Substitutions in a minibinder against a HypC/HybG/HupF family chaperone

The target was a HypC/HybG/HupF family hydrogenase formation chaperone from the unclassified Microgenomates group.

Target sequence: MCLAVPLQVKKAGEKTAMMTDGREVALGLVGKVRAKQWLLVKSNLAVEKLKASEVLTMQQVLKGVVNAIRS

Starting binder sequence: HLSPAEKRRYRRNMLRVLDEWEEGSGRTIRRGYKKADGELKKVIRERRGEFAQDFRMIRHLIRTEDDLDMAEAHLLSLIIALMVFMARIQ

The predicted pose of the binder on its target:
Amino acid sequence: MCLAVPLQVKKAGEKTAMMTDGREVALGLVGKVRAKQWLLVKSNLAVEKLKASEVLTMQQVLKGVVNAIRS
Amino acid sequence: HLSPAEKRRYRRNMLRVLDEWEEGSGRTIRRGYKKADGELKKVIRERRGEFAQDFRMIRHLIRTEDDLDMAEAHLLSLIIALMVFMARIQ
Repeated sequence: MCLAVPLQVKKAGEKTAMMTDGREVALGLVGKVRAKQWLLVKSNLAVEKLKASEVLTMQQVLKGVVNAIRS
Repeated sequence: HLSPAEKRRYRRNMLRVLDEWEEGSGRTIRRGYKKADGELKKVIRERRGEFAQDFRMIRHLIRTEDDLDMAEAHLLSLIIALMVFMARIQ
């Protein structure tokens, strides 16, 4: 099972993007992206574009889950 | 650097979270399935099968993996995938 993670674009290229965590991600079928845009990334491949509101909600849920696991 | 008791607690908490998400996501996905057209129903059936396999594998990982950070990462990744899918089928 490959891990899916939300990452933010730092610098957009034509077929790849540099993400804020330093990894280079292939854009594939998601197409053109811009800096600060959020992508769901699996195995260094962009799978979907994410809305900022989706990522914010996702981050809040994940924070709560981590707290529950580590409490 | 976790004690054996701390490791057992972490595994127990992860299994509880996994169970809660399996039940909750199951209800949400069933509601989405009932509303879906035939093409989307086919997608949901396939993804439900894949998620069921993921739940089984991650449960095993949580019970057996000594690297609890790795087990947690897999659990969080499953939760991410569920959230994205549930958002798409509404």

All structures and binding effects here are computed predictions that only experiments could confirm.

The first variant made the substitutions R9E/L76A/R88I in the starting binder. Arg9, in helix 1, had hydrogen-bonded to the backbone of target Ser71. In helix 3, Leu76 had rested on target Leu62, Val65 and Val66, and Arg88 had formed salt bridges with target Glu48 and Glu54. The combination was predicted to be severely damaging. The model could not place the binder reliably, perhaps because hydrophobic bulk and complementary charge were removed together.

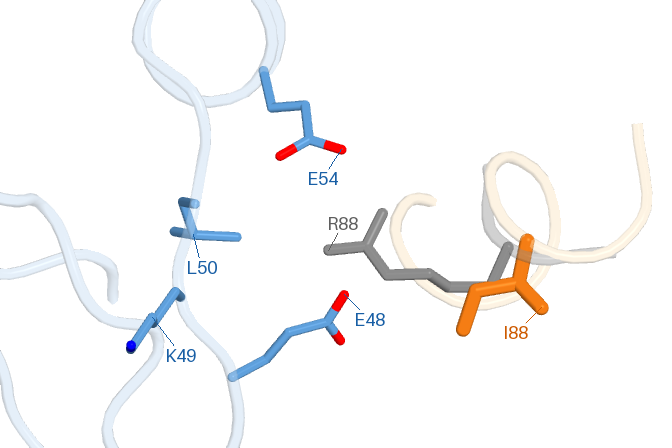
Close-up of R88I with target Glu48, Lys49, Leu50 and Glu54, showing the old side chain in gray, the new one in orange and target residues in blue. Each close-up shows one of several predicted models, with close polar atoms joined by dashes; the text counts only contacts that most of the models share.

Next came Y10I/S77A. The binder's Tyr10 had lain against target Arg70, while Ser77 had touched target Leu3 and hydrogen-bonded to the backbone of Ala4. This variant was a poorer predicted binder than the start. Ile10 only grazed target Ile69, and Ala77, lacking a hydroxyl, kept Leu3 but lost the hydrogen bond. Either change could have contributed.

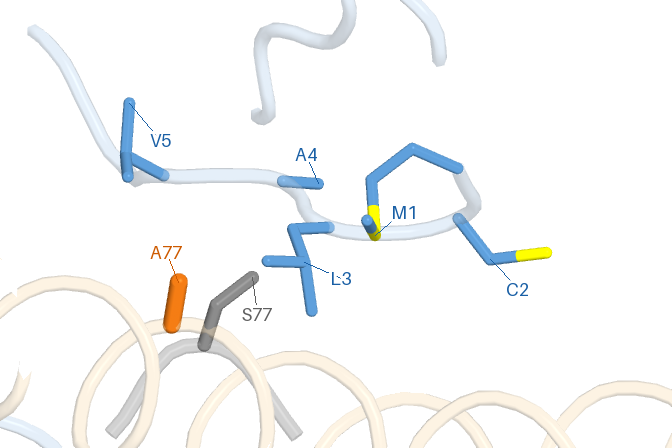
Close-up of S77A with target Met1, Cys2, Leu3, Ala4 and Val5.

E72I/A87T altered both ends of the binder's helix 3. Glu72 had packed against target Ile69 and paired with Arg70, whereas Ala87 had scarcely reached target Glu54. The variant outperformed the start in silico and became the best design so far. Ile72 kept Ile69 without the salt bridge, and Thr87 remained marginal. Elsewhere, binder Arg9 gained a hydrogen bond to the backbone of target Arg70, and binder Val84 met target Glu48. Isoleucine may suit its nonpolar neighbor, but neither substitution was tested alone.

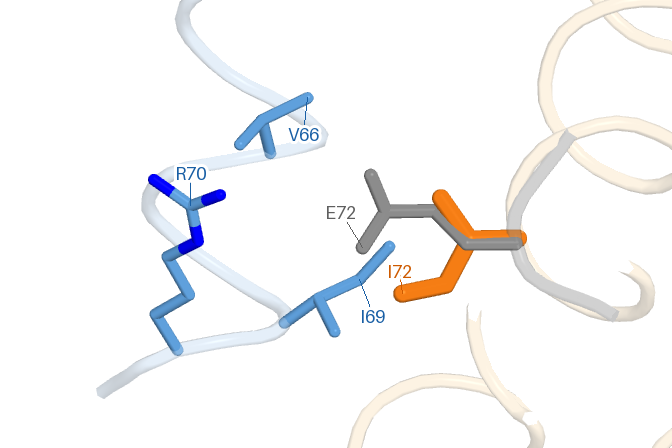
Close-up of E72I with target Val66, Ile69 and Arg70.

On that new background, S77N/M83S replaced the serine bonded to target Ala4 and a methionine that had covered target Met58, Val61 and Leu62. By the model, the result was far less likely to bind. Asn77 preserved the serine's contacts, but Ser83 merely brushed target Thr57 and Val61, and the binder's Ile79 and Val84 also lost packing. The likelier culprit was the small, polar Ser83, ill suited to the hydrophobic face of the target's helix.

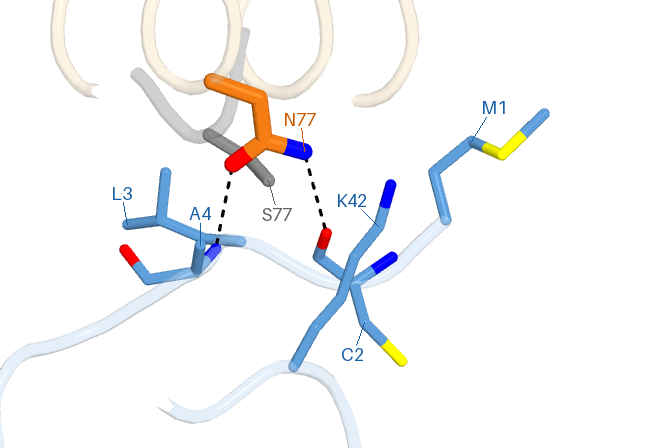
Close-up of S77N with target Met1, Cys2, Leu3, Ala4 and Lys42.

In Y10L/L76M/I79R, all the replaced residues had faced that same helix. Tyr10 had contacted target Ile69 and Arg70, Leu76 had sat on target Leu62, Val65 and Val66, and Ile79 had shared Leu62 and Val65. The set was predicted to be strongly deleterious. No dependable binding arrangement emerged. Forcing a charged arginine against leucine and valine was a plausible cause, although the other substitutions may have added to it.

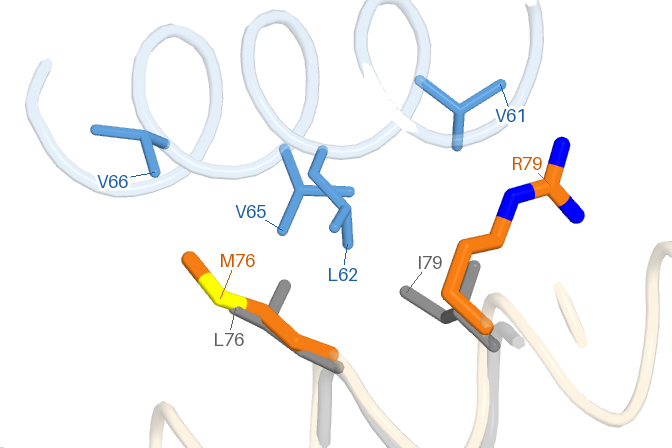
Close-up of L76M/I79R with target Val61, Leu62, Val65 and Val66.

Y10W/T87R enlarged the tyrosine lying on target Ile69 and Arg70, along with the threonine at the fringe of target Glu54. It underperformed the best design so far in silico. Trp10 retained both partners and Arg87 formed a salt bridge with Glu54, while binder Val84 left target Glu48. These contacts did not clearly explain the decline, and an added salt bridge was evidently no guarantee of improvement.

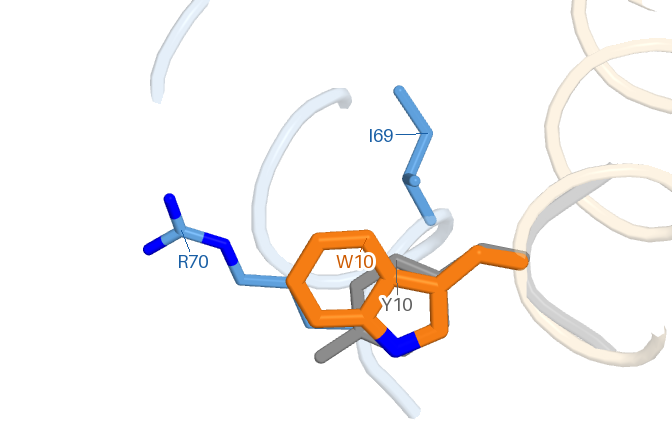
Close-up of Y10W with target Ile69 and Arg70.

The next variant was R9N/S77T/I80V. Arg9 had bonded to the backbone of target Arg70 and Ser71, Ser77 to that of target Ala4, and Ile80 had packed against target Met58 and Leu62. This was a much poorer predicted binder. Asn9 held only Ser71, Thr77 touched target Leu3 without the hydrogen bond, and the shorter Val80 no longer reached Met58. Binder His74 also lost Leu3. Even conservative substitutions, it seemed, could add up to a large cost.

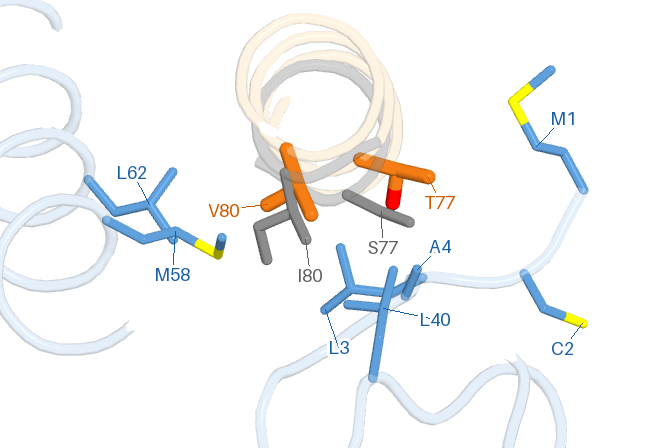
Close-up of S77T/I80V with target Met1, Cys2, Leu3, Ala4, Leu40, Met58 and Leu62.

R9T/D54N again replaced the arginine bonded to the target's last residues, together with the binder's Asp54, a helix 2 residue with no consistent target contact. The pair was predicted to be damaging. Neither new side chain engaged the target steadily. Threonine was probably too short to reach its backbone, though an indirect effect of Asn54 could not be excluded.

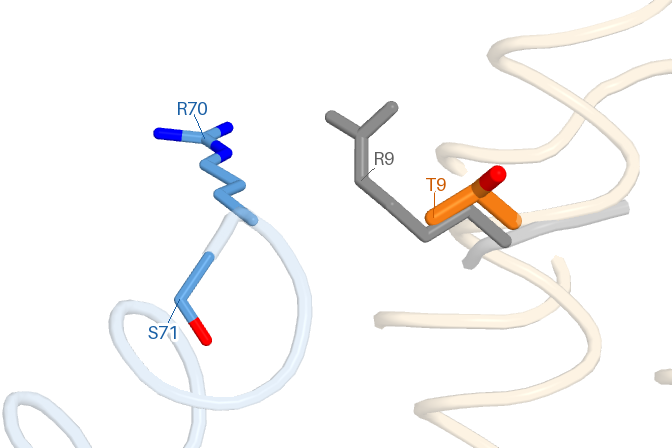
Close-up of R9T with target Arg70 and Ser71.

With I58V/A73N, the substitutions fell at the margins. In the best design so far, Ile58 in helix 2 had made no lasting target contact, and Ala73 in helix 3 had only skimmed target Leu3. The model rated the variant less likely to bind. The new residues were just as peripheral, although binder His74 lost Leu3 and binder Asp54 met target Met1. Contacts explained little here, but asparagine favors helices less than alanine does and may have unsettled helix 3.

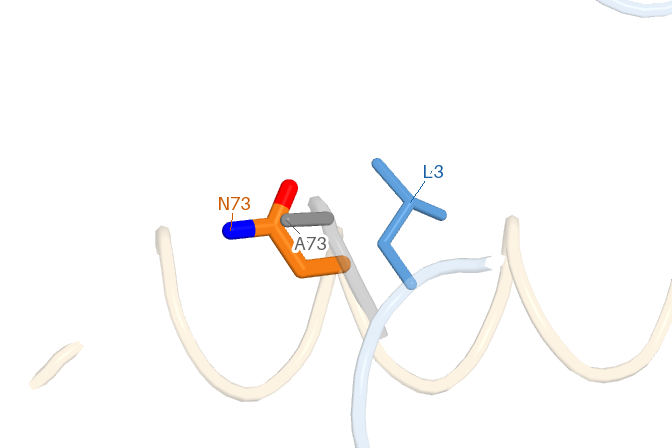
Close-up of A73N with target Leu3.

I72Y/H74L changed the isoleucine beside target Ile69 and the histidine against Met1 and Leu3, in the target's N-terminal loop. In silico, it underperformed by a wide margin. Tyr72 still touched Ile69, but Leu74 kept only Met1. Further along the binder, Leu76 lost target Leu62 and Val65, and Ile79 lost Leu62, suggesting that helix 3 had shifted away from its hydrophobic partners.

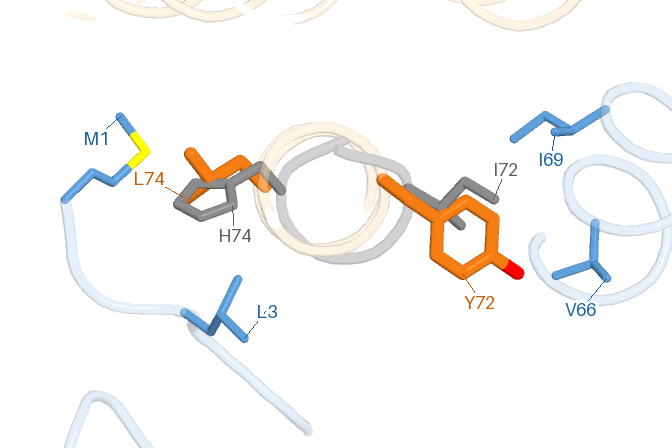
Close-up of I72Y/H74L with target Met1, Leu3, Val66 and Ile69.

Then came L75F/I79L/R88Y. Leu75 had made glancing contact with target Ile69, and Ile79 had rested on target Leu62 and Val65. Arg88 had paired with target Glu48 and Glu54 and bonded to the backbone of Lys49. The prediction was that these were highly deleterious together. Phe75 gained packing on Val65 and Ile69, but Leu79 and the unchanged Leu76 both lost Leu62, and Tyr88 found no stable partner. The phenyl ring may have crowded its neighbors, while neutral tyrosine could not complement the acidic patch.

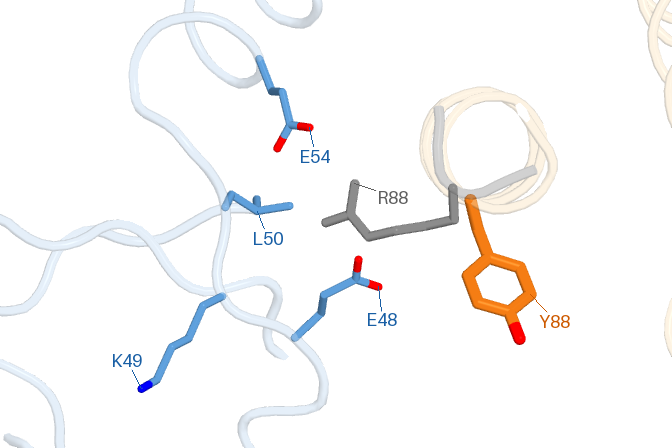
Close-up of R88Y with target Glu48, Lys49, Leu50 and Glu54.

R9L/H74I put aliphatic side chains in place of the arginine bonded to target Arg70 and Ser71 and the histidine on target Met1 and Leu3. The result was a poorer predicted binder. Ile74 kept the histidine's partners, whereas Leu9 hardly reached Ser71. The more visible loss was therefore at position 9, since a leucine side chain cannot donate hydrogen bonds.

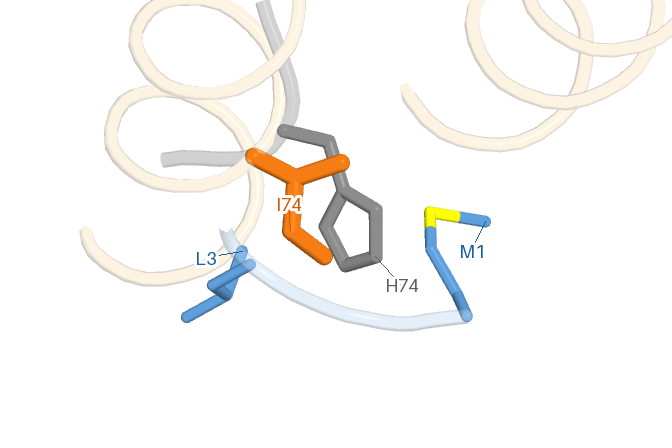
Close-up of H74I with target Met1 and Leu3.

R9L/S77N paired the same arginine replacement with a change to the serine that had held target Leu3 and Ala4. This variant was less likely to bind than the best design so far, by the model. Asn77 kept those contacts, adding target Met1 and a hydrogen bond to the backbone of Cys2. However, Leu9 again made little contact, binder Asn13 lost its bond to target Ser71, and binder Ile79 lost target Leu62. The milder decline than with S77N/M83S supported the suspicion that Met83 mattered.

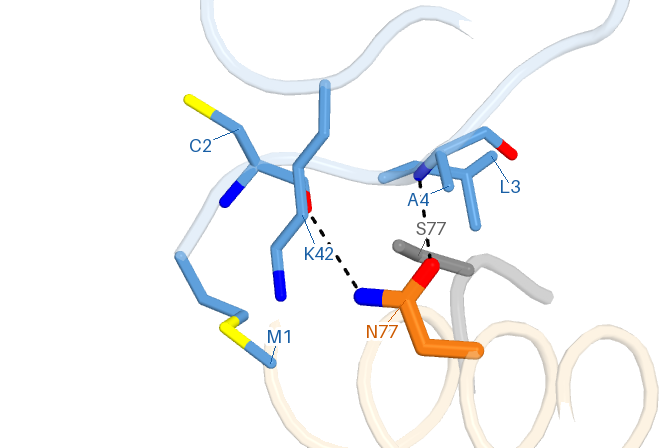
Close-up of S77N with target Met1, Cys2, Leu3, Ala4 and Lys42.

V17I/R88V combined a change in helix 1, where Val17 had lightly touched target Val65 and Ala68, with replacement of the arginine between target Glu48 and Glu54. It was predicted to be very damaging. Ile17 packed against target Val65, Ala68 and Ile69, but Val88 only grazed Glu48, and the binder's Ile79 and Ile80 lost packing. Every variant lacking Arg88 had fallen sharply, which pointed to a need for its charge and reach, though it was never changed alone.

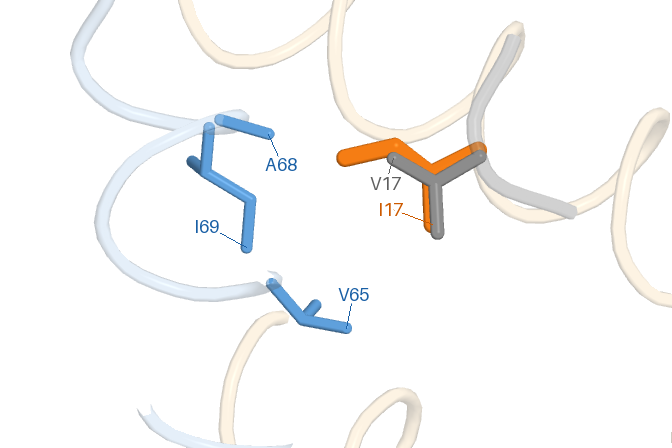
Close-up of V17I with target Val65, Ala68 and Ile69.

I72E/A81E/T87R placed charges along helix 3. Ile72 had touched target Ile69, Ala81 had lacked a steady partner, and Thr87 had sat just within reach of target Glu54. The combination was predicted to be advantageous and became the best design so far. Glu72 restored the salt bridge to target Arg70, Glu81 packed against target Ala4 and paired with Lys42, and Arg87 lay against Glu54. Binder Arg9 lost its bond to Arg70. Since Glu72 was a reversion and Arg87 had appeared in a poorer variant, Glu81 offered an appealing but unproven explanation.

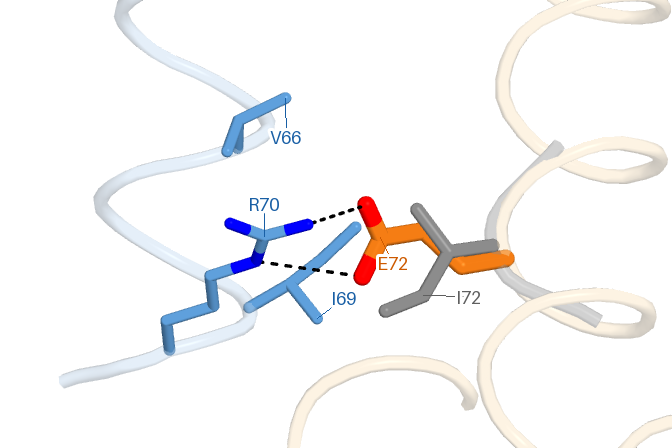
Close-up of I72E with target Val66, Ile69 and Arg70.

From there, R16V/M57W replaced the binder's Arg16, which had skirted target Ala68, and Met57, which had brushed target Met1. The effect was predicted to be about neutral, and the variant was not carried forward. Val16 made no regular contact, while Trp57 packed against Met1. Either these edge positions mattered little or their effects canceled.

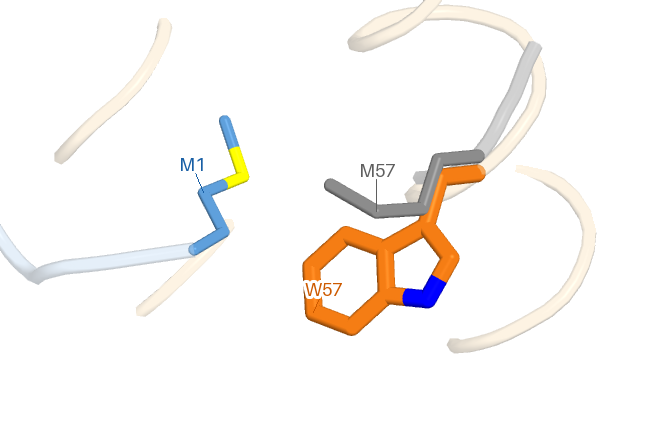
Close-up of M57W with target Met1.

The best design overall was thus the I72E/A81E/T87R variant. It was a far better predicted binder than the start, with a confidently modelled interface, and its net substitutions were just A81E/A87R.

Final binder sequence: HLSPAEKRRYRRNMLRVLDEWEEGSGRTIRRGYKKADGELKKVIRERRGEFAQDFRMIRHLIRTEDDLDMAEAHLLSLIIELMVFMRRIQ

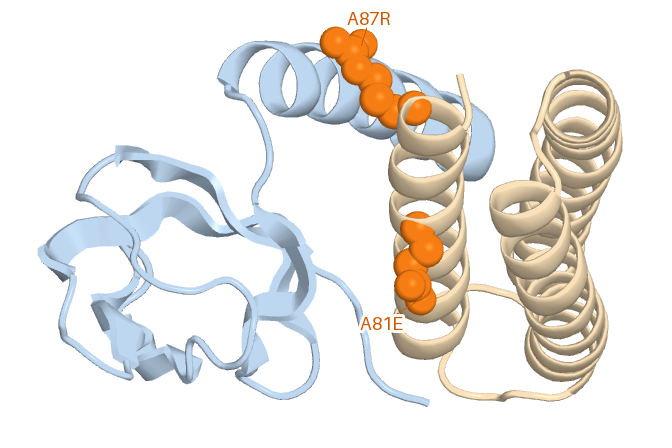
The whole final complex, with the target in pale blue, the binder in pale orange and the side chains that differ from the start as orange spheres.

Taken together, the predictions favored a hydrophobic center, with binder Leu76, Ile79, Ile80 and Met83 covering the target helix from Met58 to Val66. Binder Val84 extended that surface to target Leu40, while Tyr10, Met14 and Trp21 flanked it from helix 1. Around this center they favored matched charges: binder Glu81 by target Lys42, Arg88 between target Glu48 and Glu54, Arg87 beside Glu54, and Glu72 by target Arg70, although isoleucine also served at 72. At the target's termini they favored binder His74 against Leu3 and hydrogen bonds to the backbone from binder Ser77 and Asn13. Keeping Arg9 also looked prudent, although it was not among the final design's main contacts.

The predictions argued against shrinking the central side chains or making them polar, removing the charge at 88, and adding aromatic bulk at 72 or 75. Because the substitutions always came in groups, each of these preferences remained an inference.